What makes a better minibinder against an Acidimicrobiia DUF3090 protein

The target was the DUF3090 domain-containing protein from an Acidimicrobiia bacterium, possibly just one domain of it.

Target sequence: MINLGQASFFSAGAVGVPGDRRFYIQLETDTTTRWFLCEKAQVQALADAGLELLGRNDLADSGSGDAAGFAPPGDVVWRVGQIAIEFNDSTSLLEVVLVPVDDEAEAVQFEITPNLMGAMAAEALEAVTAGRPACPRCGLAMDPEGHRCPTTNGDLRGHQP

Starting binder: LRYIFFNDKDDLGDGNSYEQYVLDKDGDIIKAYKRTIDDDGKLISEVEIDVEEVEKYYLKLFR

All structures and effects on binding below came from computation, and none was measured in an experiment.

Round 1. The binder received L1→I, Y3→E, D39→L and Y58→F. L1 and Y58 only grazed the target, and D39 made a backbone hydrogen bond to target K40. Y3 lay against target A49, E52 and L53, hydrogen-bonded to E52 and paired backbones with I85. Predicted binding strength seemed lower than for the starting design, which remained the incumbent. E3 lost the tyrosine's contacts and sat near target E86, and L39 lost the hydrogen bond. Repulsion between the glutamates plausibly contributed.

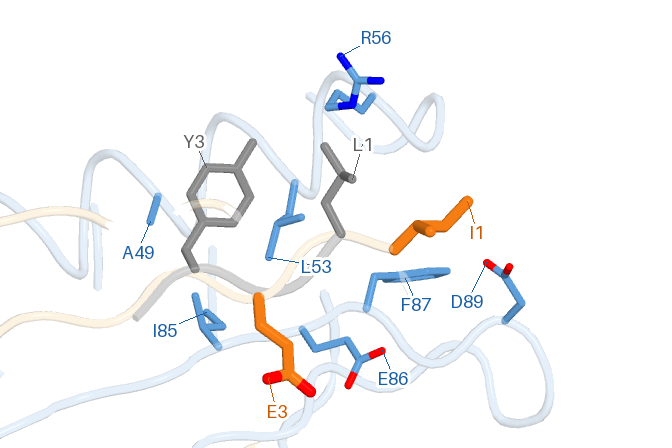
Y3→E and L1→I near target L53, I85 and E86, with old side chains gray, new ones orange and target residues blue. Here and below, any dashes link polar atoms that lie close in one sampled model; the text follows the consensus of the predictions, so the two can differ.

Round 2. The mutations were D14→E and D40→Y. D14 had no lasting target contact, and D40 brushed target V128 and T129. The variant was predicted to bind about equally, so the incumbent stayed. Y40 reached target G131 and R132, but binder N7 lost its backbone hydrogen bond to target G81. Gain and loss may have cancelled.

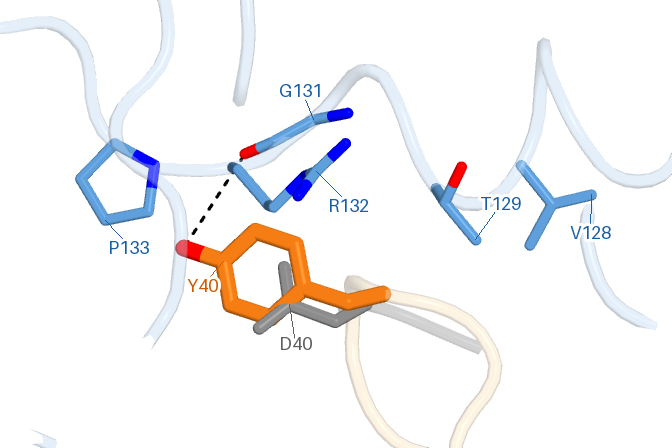
D40→Y beside target T129, G131 and R132.

Round 3. I4→L, Y18→E, I37→A and D40→N went in together. I4 and D40 made only glancing contacts, while Y18 covered target A41 and A45, and I37 met target K40, A41 and Q44. Scored against the incumbent, the variant's predicted binding was judged far worse. The complex could not be modelled reliably. Stripping hydrophobic cover from the target's helix was a possible cause, though no single mutation could be blamed.

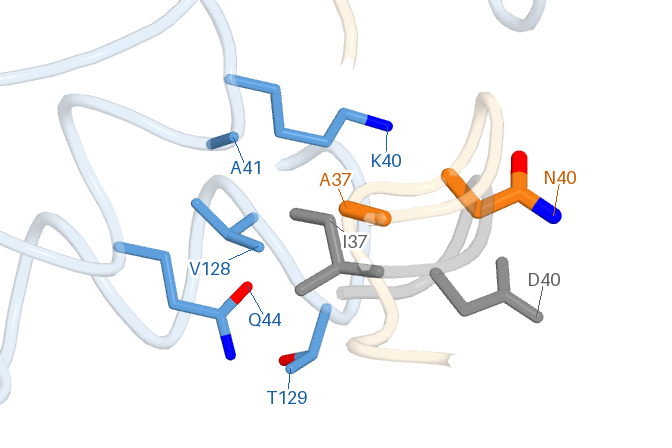
D40→N and I37→A with target K40, A41, Q44 and T129.

Round 4. This round combined F5→I, K9→V, G13→P and G15→N. F5 rested on target A45, A49 and I83. K9 and G13 had no steady contacts, and G15 skimmed target E39 and A41. Computed binding strength seemed higher than for the incumbent, and all four mutations were carried forward. I5 kept the backbone bond to target I83 and contacted L46 in place of A49, while V9 picked up target V101. Isoleucine suits a strand and may have fitted better here, but the credit belonged to the group.

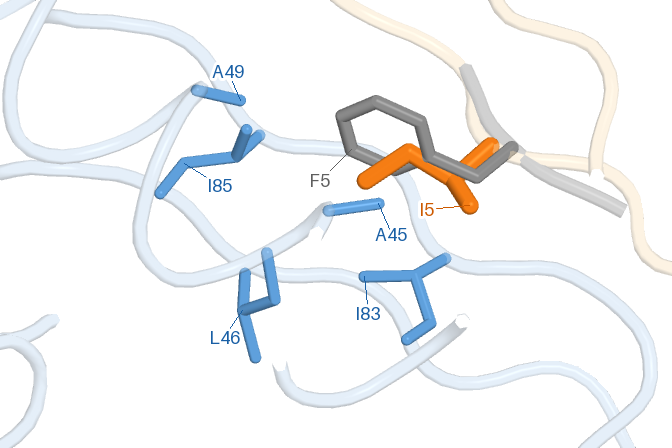
F5→I among target A45, L46, A49 and I83.

Round 5. The only mutation was S17→A, at a strand position that just reached target A41. The variant probably bound about equally, going by the prediction, and was not kept. Alanine made the same faint contact, suggesting that the hydroxyl added little.

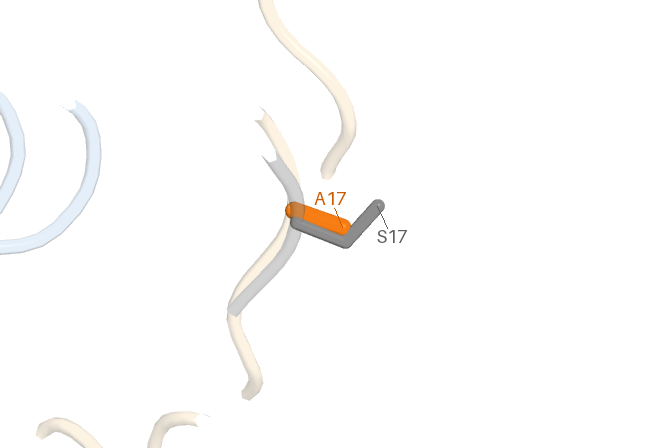
S17→A, with no target residue close enough to draw.

Round 6. Next came Y3→W, N16→F, Y18→E and G41→H. Y3 now hydrogen-bonded to target R56 as well as E52, Y18 still covered target A41 and A45, and N16 and G41 were marginal. In the comparison with the incumbent, predicted binding was judged far worse. No trustworthy binding arrangement emerged. Y18→E was shared with round 3, so a charge facing those alanines was a suspect, though the bulkier W3 could also have been responsible.

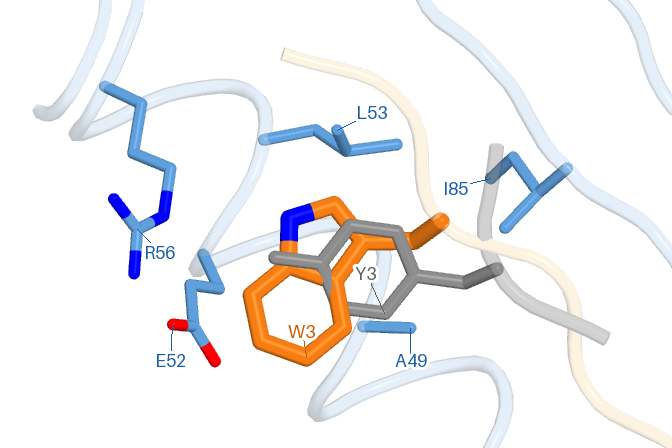
Y3→W near target A49, E52, L53 and R56.

Round 7. K31→E reversed the charge of a strand residue with no steady target contact. Expected binding strength seemed level with the incumbent, which stayed. The glutamate found no partner either, presumably explaining the indifference.

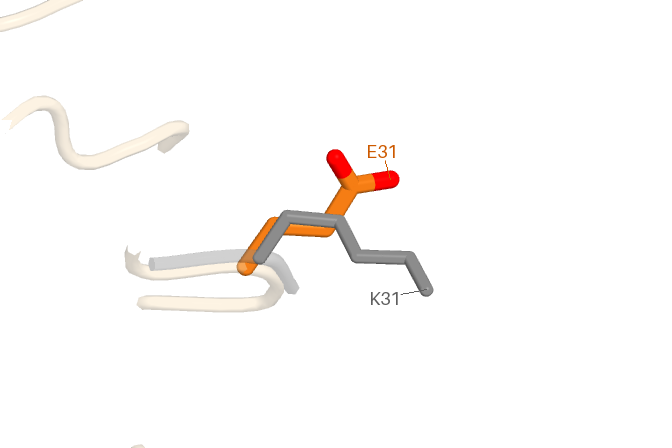
K31→E, with no target residue within drawing range.

Round 8. F6→R was paired with D40→Y. F6 leaned on target Q82, and D40 lightly touched target V128, T129 and R132. The variant was predicted to bind better and became the incumbent. R6 still contacted Q82, Y40 lay along target G131, R132 and P133, and binder N7 gained a hydrogen bond to target Q42. A flat ring suits a glycine- and proline-containing loop, but D40→Y had brought no net gain in round 2, so R6 or the changed background may have mattered.

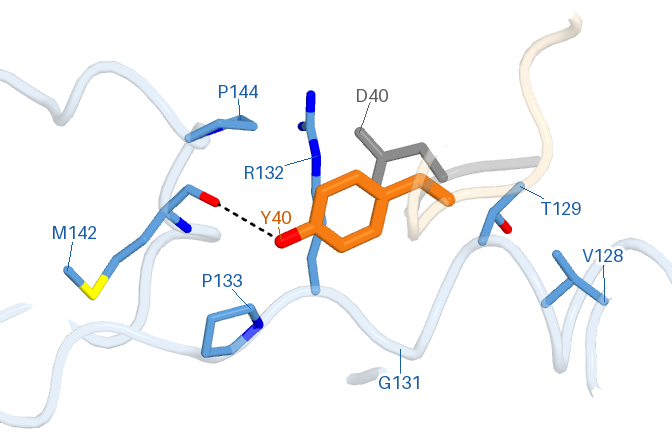
D40→Y alongside target G131, R132 and P133.

Round 9. Y21→W enlarged a strand residue that had no persistent target contact. The variant was scored against the incumbent, and its predicted binding was judged better, so it took over. W21 only grazed target Q82. However, binder Y57 gained a backbone hydrogen bond to Q82 and L59 reached target V99, although N7 and D8 lost contact with target G81. The larger ring may have worked indirectly, by positioning the binder's C-terminal segment.

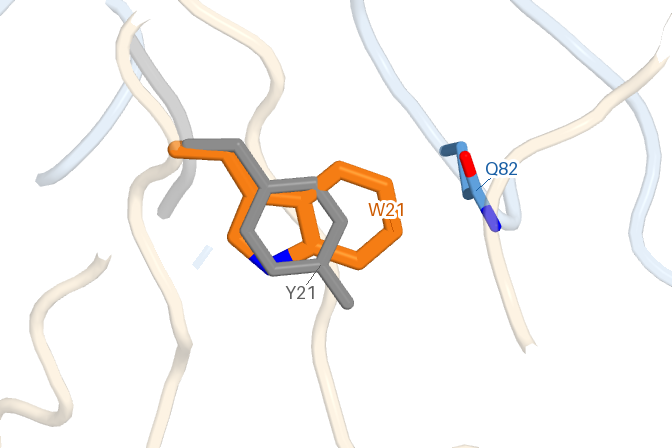
Y21→W near target Q82.

Round 10. R2→I replaced an arginine that lay against target A84 and E86 and formed a salt bridge with the latter. Modelled binding strength seemed far lower than for the incumbent. I2 still touched E86 but could not pair with its charge, and some contacts of the binder's tail disappeared too. Losing the salt bridge was the likeliest cause.

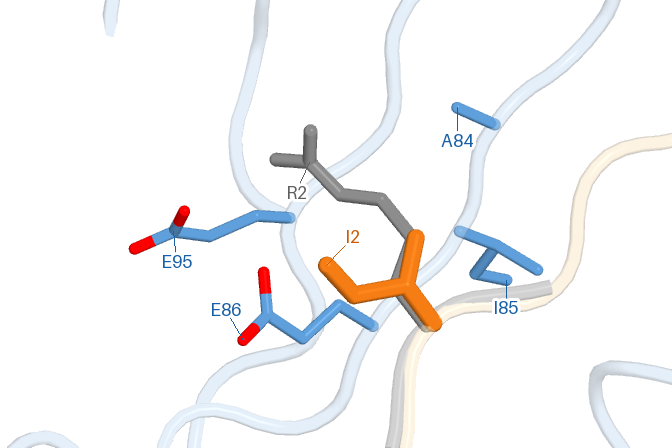
R2→I beside target A84 and E86.

Round 11. The mutations were R2→P and Y18→F, at the salt bridge to target E86 and the ring over target A41 and A45. The variant was predicted to bind far worse. F18 preserved the tyrosine's contacts, whereas P2 lost the salt bridge. As in round 10, the missing positive charge was the likely problem, perhaps compounded by proline's poor fit in a strand.

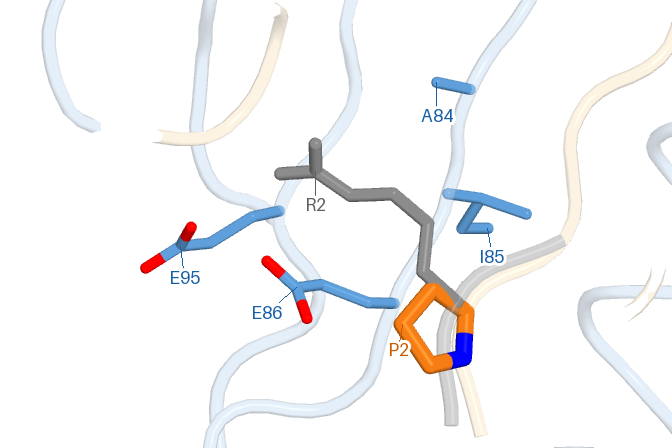
R2→P beside target A84, I85 and E86.

Round 12. N7→P came with D10→G. N7 sat against target Q42, while D10 had no steady contact. Set against the incumbent, the variant's predicted binding was judged better, and both mutations were adopted. P7 contacted target Q42 and G81, and binder D39 gained a salt bridge to target K40. N7 had already lost its backbone bond to G81, so proline's lack of an amide hydrogen probably cost little. Glycine may also have eased the following loop.

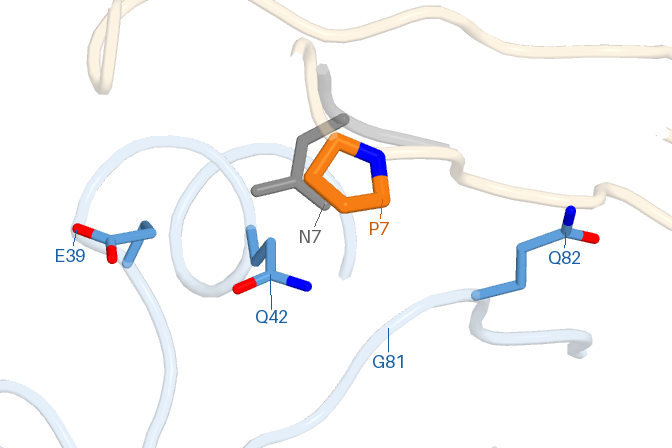
N7→P near target Q42, G81 and Q82.

Round 13. I5→F restored the original residue where isoleucine contacted target A45 and L46. Predicted binding strength seemed lower than for the incumbent. F5 returned to target A45, A49 and I83, but binder Y3 lost its hydrogen bond to target R56, and P7 lost Q42. This isolated the preference for isoleucine, perhaps because the ring unsettled neighbouring contacts.

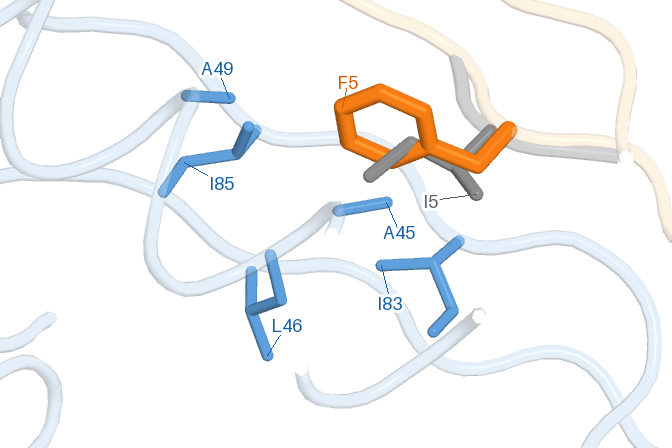
I5→F among target A45, L46, A49 and I83.

Round 14. N16→E accompanied Y40→Q. N16 brushed target K40 and A41, and binder Y40 rested on target G131 and R132. By the prediction, the variant probably bound worse. Q40 contacted target T129 instead, and although binder P13 gained contacts, I4 and P7 lost theirs. Losing the ring may have hurt, as may adding an acid near target E39.

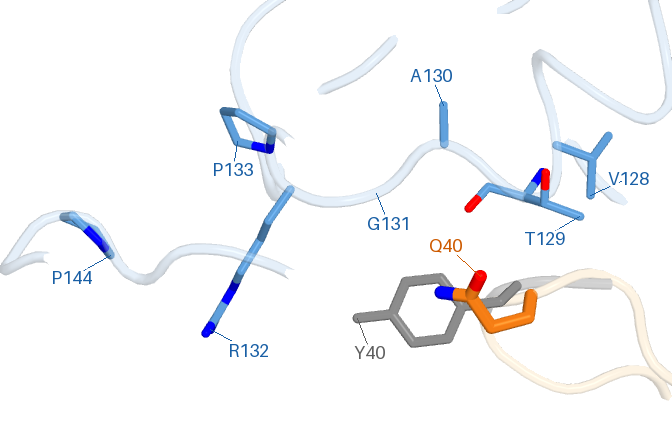
Y40→Q with target T129, G131 and R132.

Round 15. Y3→G removed a side chain that contacted target A49, E52, L53 and I85 and hydrogen-bonded to E52 and R56. After scoring against the incumbent, predicted binding was judged worse. G3 retained only the backbone bond to I85. Strand pairing thus survived, and the loss probably reflected the uncovered hydrophobic patch and missing side-chain hydrogen bonds.

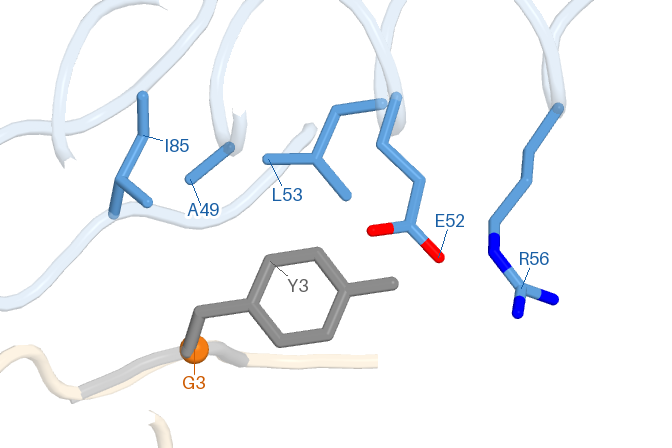
Y3→G with target A49, E52, L53, R56 and I85.

Round 16. R6→F and F62→L were made together. R6 touched target Q82, and the terminal F62 sat on target Q82, A84, V97 and V99. Computed binding strength seemed far lower than for the incumbent. F6 still met Q82, but L62 had no stable contact. That pointed to a need for a broad ring on the target's sheet, though reverting position 6 may have contributed.

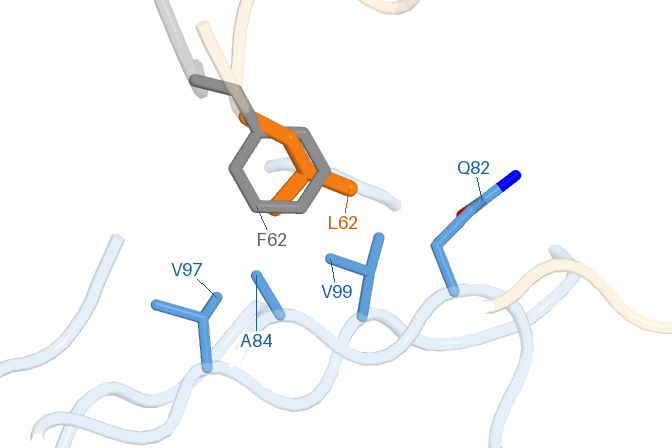
F62→L with target Q82, A84, V97 and V99.

Round 17. This set comprised R6→Q, S17→P, W21→L and L61→N. R6 contacted target Q82, W21 grazed it, S17 skimmed target A41, and L61 lay on target V99 and E104. The variant was expected to bind far worse. Q6 and N61 both hydrogen-bonded to Q82, yet P17 and L21 had no steady contacts, and binder D39 lost its salt bridge. The new bonds may have been outweighed by proline in a strand or the loss of W21.

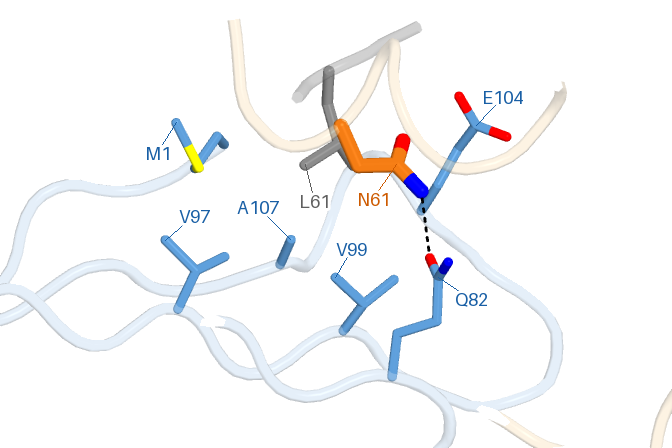
L61→N near target Q82, V99 and E104.

Round 18. The mutations were Y3→F, N15→S, Y18→W and L59→F. Y3 hydrogen-bonded to target E52 and R56, while N15 touched target E39 and bonded to the A41 backbone. Y18 covered target A41 and A45, and L59 met target Q82, V99 and E104. Compared with the incumbent, predicted binding was judged far worse. The new rings kept their packing partners, but F3 lacked the hydroxyl's hydrogen bonds and S15 lost the backbone bond. Those polar losses were plausible causes, with none isolated.

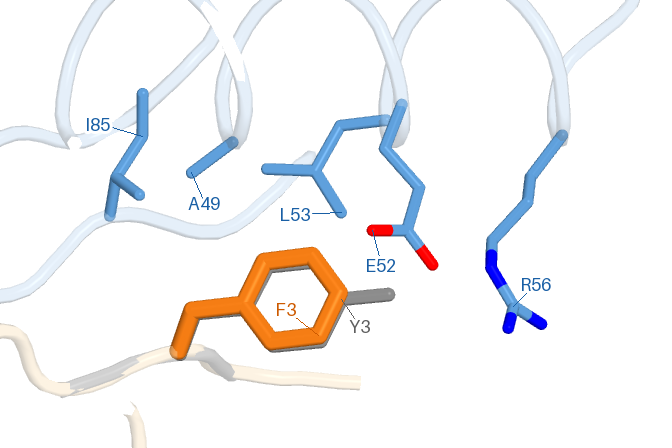
Y3→F near target E52, L53 and R56.

Round 19. I4→L changed a strand residue resting on target A84. Predicted binding strength seemed far lower than for the incumbent. L4 still touched A84, so the local contacts did not explain the drop. Binder L1, Y57 and L59 lost contacts elsewhere, hinting that the β-branched isoleucine helped hold the binder's shape. The same mutation may have contributed in round 3.

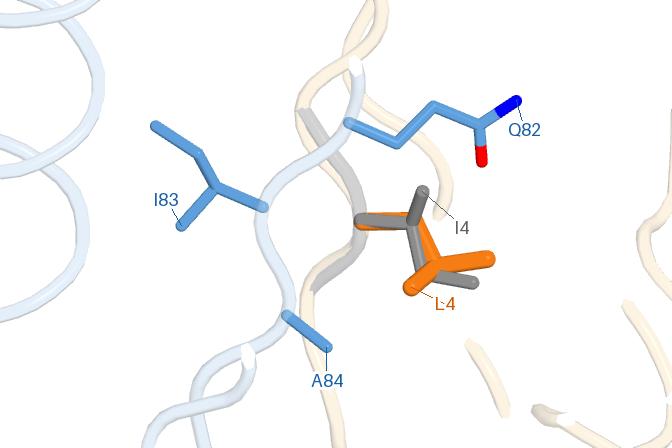
I4→L beside target Q82, I83 and A84.

The best design was the round 12 incumbent, carrying F5→I, F6→R, N7→P, K9→V, D10→G, G13→P, G15→N, Y21→W and D40→Y. It was predicted to bind far better than the starting design, with a confidently modelled interface.

Final binder: LRYIIRPDVGDLPDNNSYEQWVLDKDGDIIKAYKRTIDDYGKLISEVEIDVEEVEKYYLKLFR

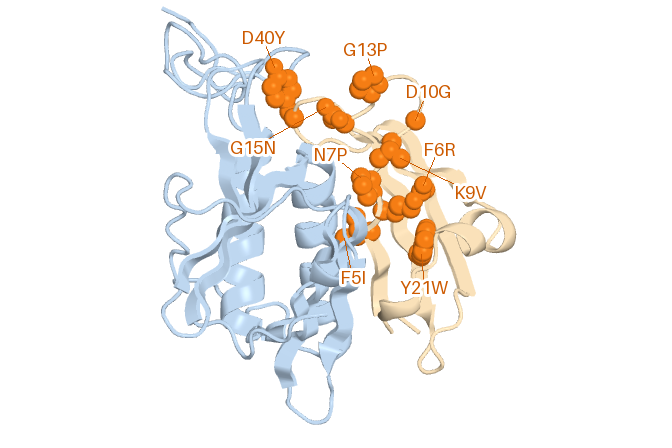
The final complex, with the target pale blue, the binder pale orange and side chains that differ from the start as orange spheres.

For this target, the predictions favor a binder strand that pairs with the backbone of target I83 and I85. Along it, they favor arginine at binder position 2 to meet target E86, tyrosine at 3 to cover target A49 and L53 while hydrogen-bonding to E52 and R56, and isoleucine at both 4 and 5. Tryptophan at binder position 21 appears to help indirectly.

Support came from changes made in groups for binder F62 on the target's A84, V97 and V99 patch, for Y18 and I37 over the target helix around A41, and for Y40 along target G131 and R132. The same caveat applies to binder R6, P7 and N15.

The predictions argue against losing the charge at binder position 2, removing the ring at 3, or using leucine at 4 or phenylalanine at 5. Less certainly, they disfavor acids at 3 or 18 and a smaller residue at 62. Even a conservative swap that keeps its own contacts can lower predicted binding.